Target, a CENP-V/GFA domain-containing protein from Hyphomicrobiales: MLRGSCHCGAVKFEFRENPEWLTECNCSACRRYGTIWAHGSPRNVTIEKAPDATFTYVWGDKMIAFHTCKTCGNTTHWSDLDEDYDRMAVNTRLVPFEDVKDIPIRHLDGADTGQFLD

Starting nanobody, numbered sequentially along the chain: EVQLVESGGGLVQPGGSLRLSCAASGFPISEYVVSWVRQAPGKGLEWIGRISVRGRTKYNPSLKSLVTISRDNSKNTLYLQMNSLRAEDTATYYCARLSRAGLRSRNELAGLDYWGQGTTVTVSS

Computed backbone of the complex, before any changes:
């Protein structure tokens, strides 16, 4: 289980899965956000925030929405725009380093092939 | 621990039918989007179709009339029914699980994190 928050504390999350790896995607959006994702089902993730604490950004193929804290600018999670996919991700940069440091990182070539490089 | 194992391949005559199976272990098949993908000898990967978490199917438009994907959650197994097979359908057939990873793309081969070893279908007279 991973717990994290944005810098100002307005958005907190509890990720109740045990990820075997984390994902670093090199696509245009993810590399600029600097995020390292833990992917899971929304049913196993709690996002604690006021309803209006975040804004969303949708780009590219317009399949997911990135959520960013309006107060401190941290990108906290993404959600799939299609509920049929039952997936989301939390930004593990917002989790204490000691809690994620031993989890392997796989590298997703989101910029080109869409395949994992390792 | 996550595994996908395809079976049901073999030799079939043109015009014939075949049903392939993909047995999943280490995860509930009902909780992931799972695709069928094939690779003909000397060719690249071709996405056939997928079944969503809610059981909805989507197919490669060029193959839509020839294939049907179904799932049996109690057996943790995905199926590909193929009809009216042609020599050009000779290929290795894989099932592959869509990662919940970052980008979902119109490239249906993107983000597949676990692959089976494949089962070979040969369509020959």
């Amino acid at each position: 289980m991973l717990r994290g928050s944005c810098h100002c504390g307005a958005v907190k999350f509890e990720f109740r899965e045990n990820p075997e790896w984390l994902t670093e995607c090199n696509c245009s959006a993810c590399r600029r956000y600097g995020t390292i994702w833990a992917h899971g089902s929304p049913r196993n993730v709690t996002i604690e925030k006021a309803p209006d604490a975040t804004f969303t950004y949708v780009w590219g193929d317009k399949m997911i929405a990135f959520h960013t804290c309006k107060t401190c600018g941290n990108t906290t999670h993404w959600s799939d725009l299609d509920e049929d996919y039952d997936r989301m991700a939390v930004n593990t940069r917002l989790v204490p380093f000691e809690d994620v440091k031993d989890i392997p990182i796989r590298h997703l070539d989101g910029a080109d092939t869409g395949q994992f490089l390792d | 621990e996550v595994q996908l194992v395809e079976s049901g391949g073999g030799l079939v005559q043109p015009g014939g039918s075949l049903r392939l199976s993909c047995a999943a272990s280490g995860f509930p098949i009902s909780e992931y989007v799972v695709s069928w993908v094939r690779q003909a000898p000397g060719k690249g990967l071709e996405w056939i179709g997928r079944i969503s978490v809610r059981g909805r199917t989507k197919y490669n438009p060029s193959l839509k009339s020839l294939v049907t994907i179904s799932r049996d959650n109690s057996k943790n197994t995905l199926y590909l029914q193929m009809n009216s097979l042609r020599a050009e359908d000779t290929a290795t057939y894989y099932c592959a699980r869509l990662s919940r990873a970052g980008l979902r793309s119109r490239n249906e081969l993107a983000g597949l994190d676990y692959w089976g070893q494949g089962t070979t279908v040969t369509v020959s007279s």

All structures and binding effects described here are predicted, not measured.

## Trial 1: positions 31, 100, 103 and 105

The binder changes E to Y at position 31, R to W at 100, L to E at 103 and S to N at 105, and predicted binding is reduced. Originally, binder E31 pairs with target R43, binder R100 with target D86, and binder L103 rests against target C27 and G110. The variant cannot be placed reliably, so the loss of those charge pairs is only a possible cause.

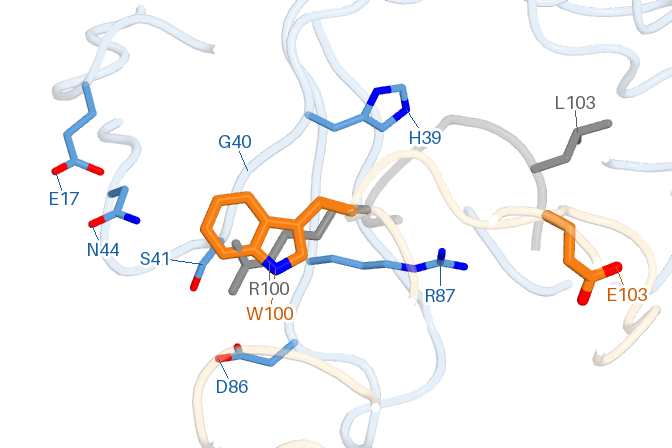
R to W at position 100 and L to E at 103, with old side chains gray, new ones orange, and target residues including H39, D86 and R87 blue. Dashes in these pictures mark polar contacts in a single prediction; the text goes by what most predictions agree on, which may be fewer bonds.

## Trial 2: position 104

R to F at position 104 leaves predicted binding essentially unchanged. The arginine forms a salt bridge with target D80 but lies near the positive R87. The phenylalanine instead meets target C25, C27, C30, I64 and W78. This hydrophobic contact may offset the polar contacts lost here and at binder R54 and S99.

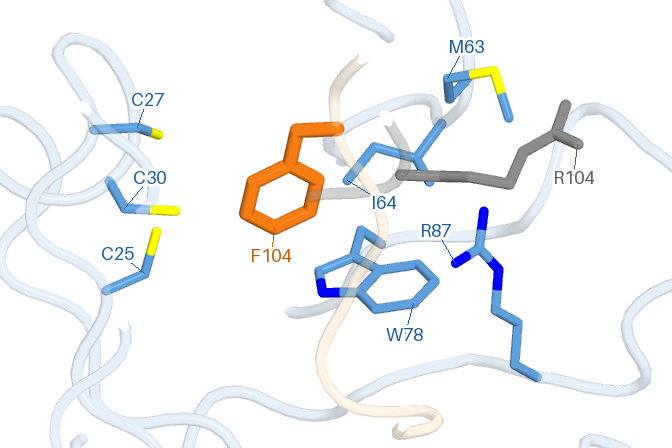
R to F at position 104, with target C25, C27, I64, W78 and R87.

## Trial 3: position 114

With Y to L at position 114, the design scores about level with the start. The tyrosine, at the end of CDR3, only grazes target E20 and W21, and leucine finds no lasting partner. Binder R100 also trades target D86 for E17, without evident net cost.

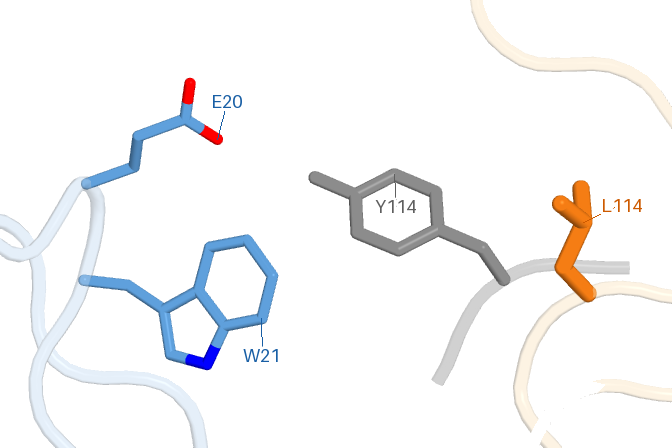
Y to L at position 114, with target E20 and W21.

## Trial 4: positions 100, 104, 107 and 113

Combining R to Q at position 100, R to W at 104, N to Q at 107 and D to Y at 113 greatly reduces predicted binding. No dependable pose emerges. The arginines had paired with target D86 and D80, while the other residues were peripheral, so lost positive charge is a plausible but unisolated cause.

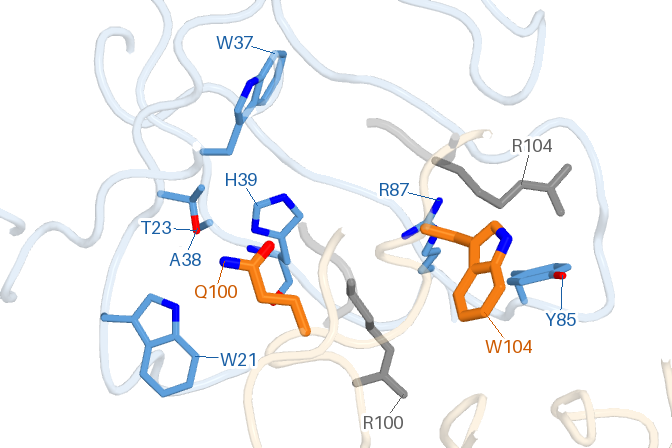
R to Q at position 100 and R to W at 104, overlaid on the earlier pose, with target H39, Y85 and R87.

## Trial 5: position 109

L to S at position 109 makes no appreciable difference to predicted binding. The leucine hydrogen-bonds to target Q115 through its backbone, while serine only brushes that residue. Neither the bond nor the larger side chain appears essential.

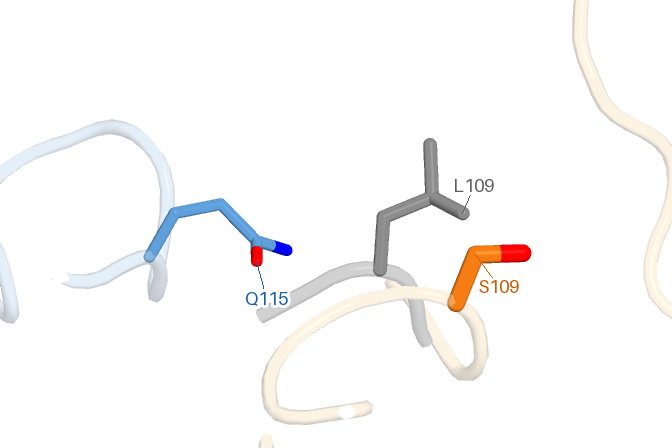
L to S at position 109, with target Q115.

## Trial 6: positions 52, 54, 110 and 114

A variant with S to Y at position 52, R to L at 54, A to P at 110 and Y to R at 114 scores far below the start. Before mutation, binder S52 and R54 face the target's acidic E83–D84 stretch, and binder A110 lies against target G114. Bulky or nonpolar groups may suit those acids poorly, and proline may distort CDR3, but the variant's placement is too uncertain to tell.

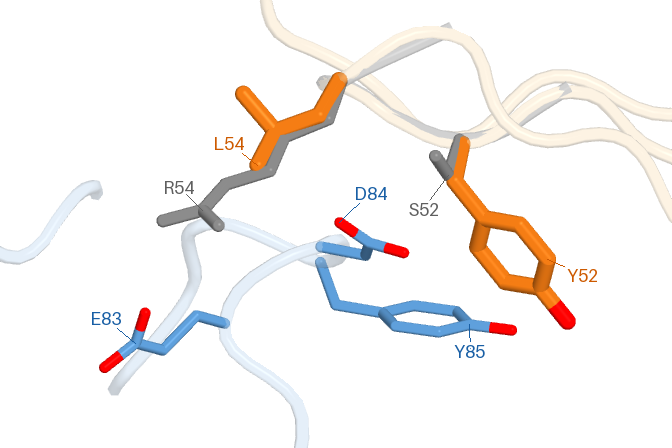
S to Y at position 52 and R to L at 54, overlaid on the earlier pose, with target E83, D84 and Y85.

## Trial 7: position 54

Predicted binding holds steady after R to N at position 54. Salt bridges to target E83 and D84 give way to a hydrogen bond with D84, suggesting that a neutral polar group suffices at this CDR2 position.

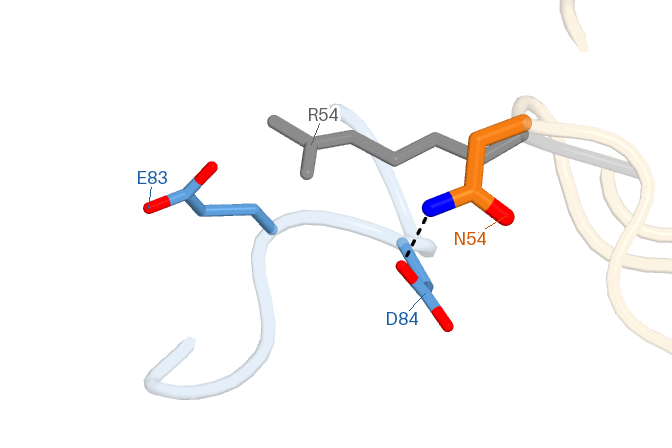
R to N at position 54, with target E83 and D84.

## Trial 8: position 50

R to L at position 50 performs much like the start in silico. Leucine cannot keep the arginine's hydrogen bond to target Y85 and only skims that residue, so the bond seems dispensable in this pose.

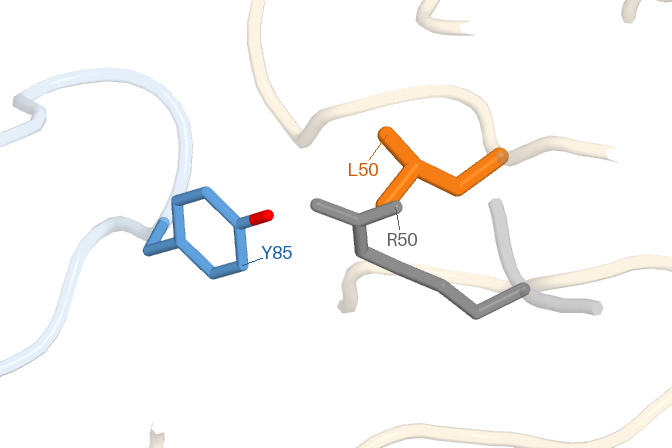
R to L at position 50, with target Y85.

## Trial 9: positions 52, 56, 97 and 103

Together, S to N at position 52, R to K at 56, R to S at 97 and L to F at 103 underperform the start in silico. Binder N52 and K56 preserve contact with target D84, position 97 stays off the interface, and binder F103 lies against target L108, G110 and G114. Elsewhere, binder D113 gains a salt bridge to target R106, while binder R54 and S99 lose bonds to target E83 and R87, respectively. These mixed changes single out no cause.

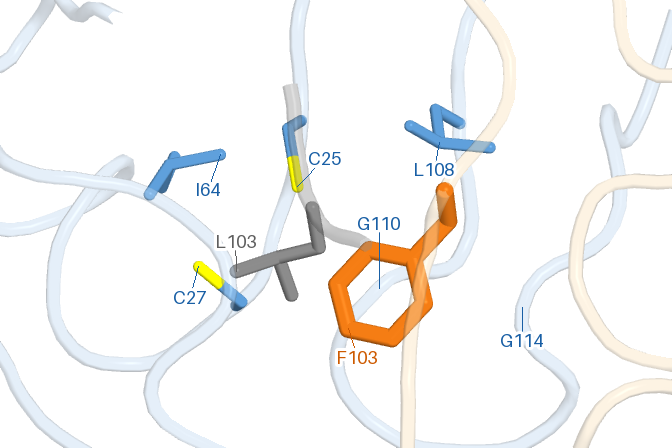
L to F at position 103, with target C27, L108, G110 and G114.

## Trial 10: position 102

G to W at position 102 leaves predicted binding about the same. Glycine hardly reaches the target, whereas tryptophan nestles against target C25, C27, C30, I64, F66 and W78 and adds backbone hydrogen bonds. However, binder R50, R54 and S99 lose polar contacts, which may cancel the gain. The start remains the best design so far.

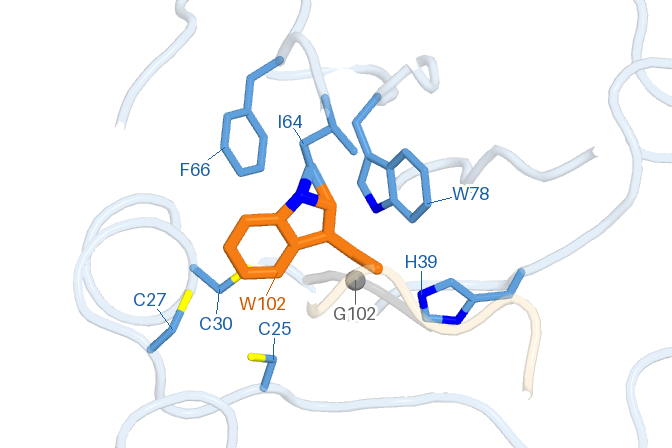
G to W at position 102, with target C25, C27, C30, I64, F66 and W78.

## Trial 11: positions 98, 103, 104 and 105

With L to V at position 98, L to F at 103, R to F at 104 and S to R at 105, predicted binding is greatly improved. All four mutations are carried forward.

Binder V98 keeps the contact with target Y85, while F103 touches the target only lightly. Binder F104 sits against target C27 and W59 and forms a backbone hydrogen bond with D61. Binder R105 bonds to the backbone of target A111, and binder R50 switches from target Y85 to a salt bridge with D84, which binder R54 releases.

An aromatic ring plausibly suits the surface around target W59, and it removes a positive charge from beside target R87. Yet binder F104 is neutral alone, and F103 also appears in an underperforming set. The gain may depend on the combination, or on V98 or R105, neither of which is tested alone.

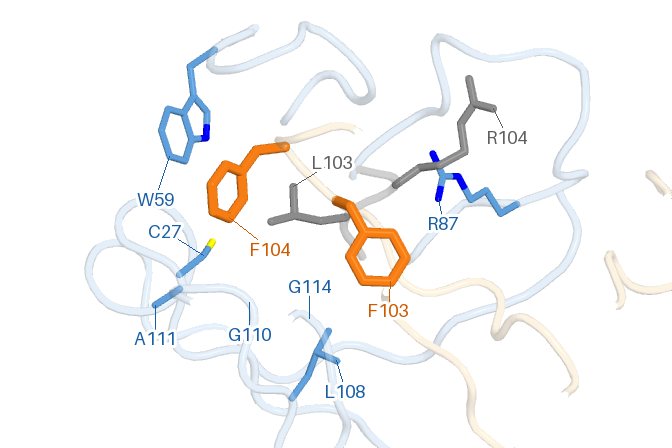
R to F at position 104 and L to F at 103, with the old binder overlaid on the new pose and target C27, W59, L108 and G114 shown.

## Trial 12: position 98

V to W at position 98 scores far below the best design so far. Tryptophan still contacts target Y85, but the binder shifts: its F104 loses target W59 and D61, and its R100 loses target S41. The large ring probably disturbs the seating of CDR3 where valine or leucine fits.

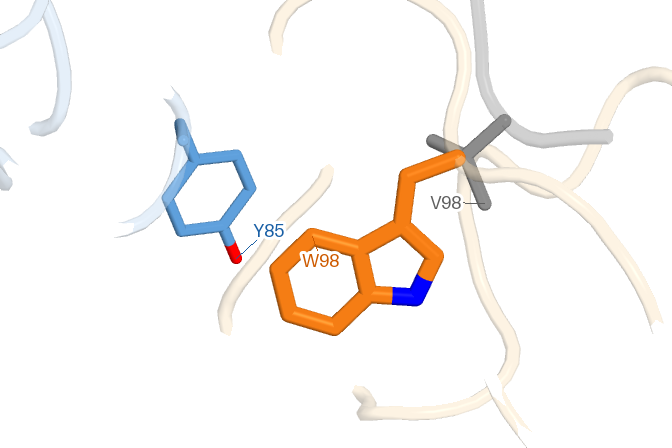
V to W at position 98, with target Y85.

## Trial 13: position 33

V to Y at position 33 sharply reduces predicted binding. This CDR1 residue retains target Y85 and adds a hydrogen bond to D84. However, binder R50 and S52 lose their contacts with target D84, and binder V98 loses target Y85. The larger side chain seems to crowd out its neighbors, despite new contacts at binder R100 and F103.

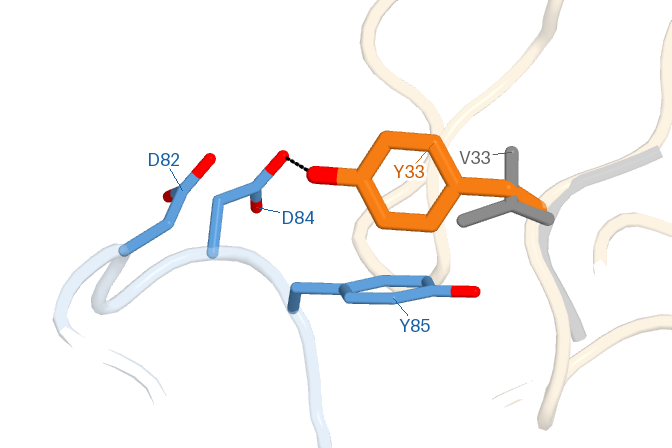
V to Y at position 33, with target D82, D84 and Y85.

## Trial 14: positions 33, 98, 100 and 103

The set of V to W at position 33, V to L at 98, R to G at 100 and F to I at 103 badly underperforms the best design so far in silico. No reliable complex is predicted. Glycine cannot supply the salt bridge to target D86, and tryptophan may crowd target Y85, but the effects cannot be separated.

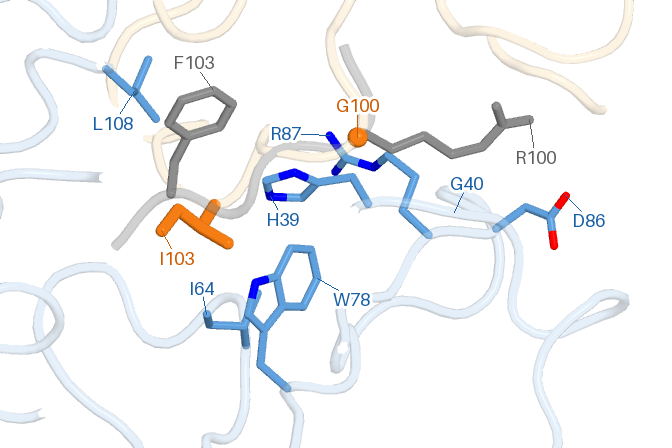
R to G at position 100 and F to I at 103, with target G40, I64, D86 and R87.

## Trial 15: position 58

K to R at position 58 scores above the best design so far and is kept. Lysine has no stable target contact, while arginine just reaches target D84. Binder D113 also loses its backbone hydrogen bond to target R106. Attraction to the acidic loop may help, but so faint a contact does not fully explain the gain.

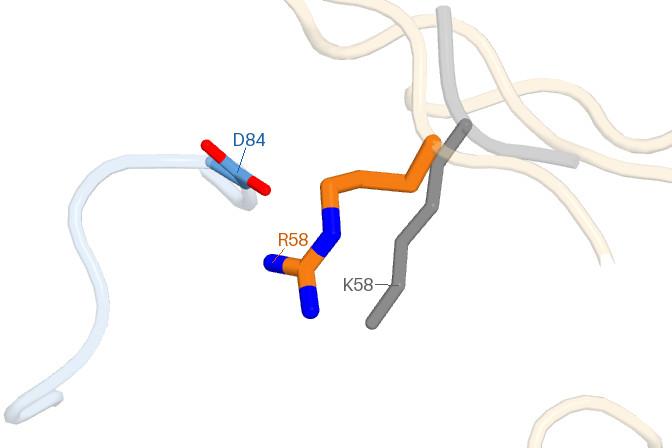
K to R at position 58, with target D84.

## The final design and what the predictions favor

The best design overall carries V98, F103, F104, R105 and R58, and its predicted binding is far above the start's: EVQLVESGGGLVQPGGSLRLSCAASGFPISEYVVSWVRQAPGKGLEWIGRISVRGRTRYNPSLKSLVTISRDNSKNTLYLQMNSLRAEDTATYYCARVSRAGFFRRNELAGLDYWGQGTTVTVSS

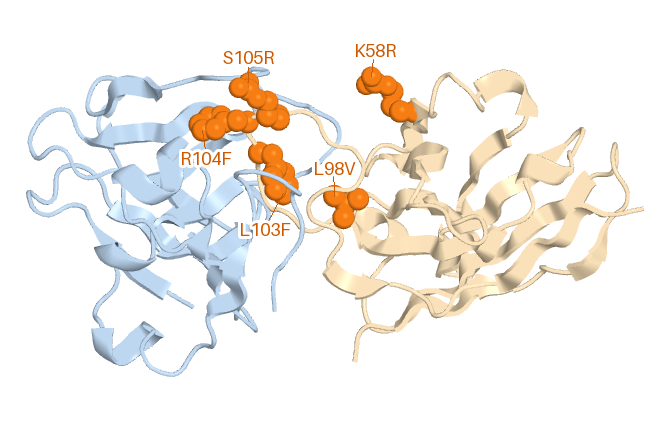
The final complex, with the target pale blue, the binder pale orange and side chains that differ from the start as orange spheres.

The predictions favor positive and polar side chains around the target's acidic D82–D86 loop. Binder R50, R54, R56, R100 and R106 form salt bridges there, arginine is preferred to lysine at 58, and binder E31 pairs with target R43. Positions 50 and 54 each tolerate losing their charge in the starting design. R100 looks worth keeping, since every variant replacing it fares worse, though always alongside other mutations.

Against target Y85, the models favor compact hydrophobic residues, with valine at binder positions 33 and 98. Large aromatics there are best avoided.

Aromatics fit further along CDR3, as part of the set with V98 and R105. In the final model, binder F103 lies against target L108, G110 and G114, and binder F104 against target C27, A29, W59 and F66. Backbone hydrogen bonds from binder V53, F104 and G111 to target D84, D61 and G114, respectively, help seat the loops. Adding hydrophobic contact alone brings no predicted gain, so a larger side chain should be judged by what its neighbors lose as well as by what it touches.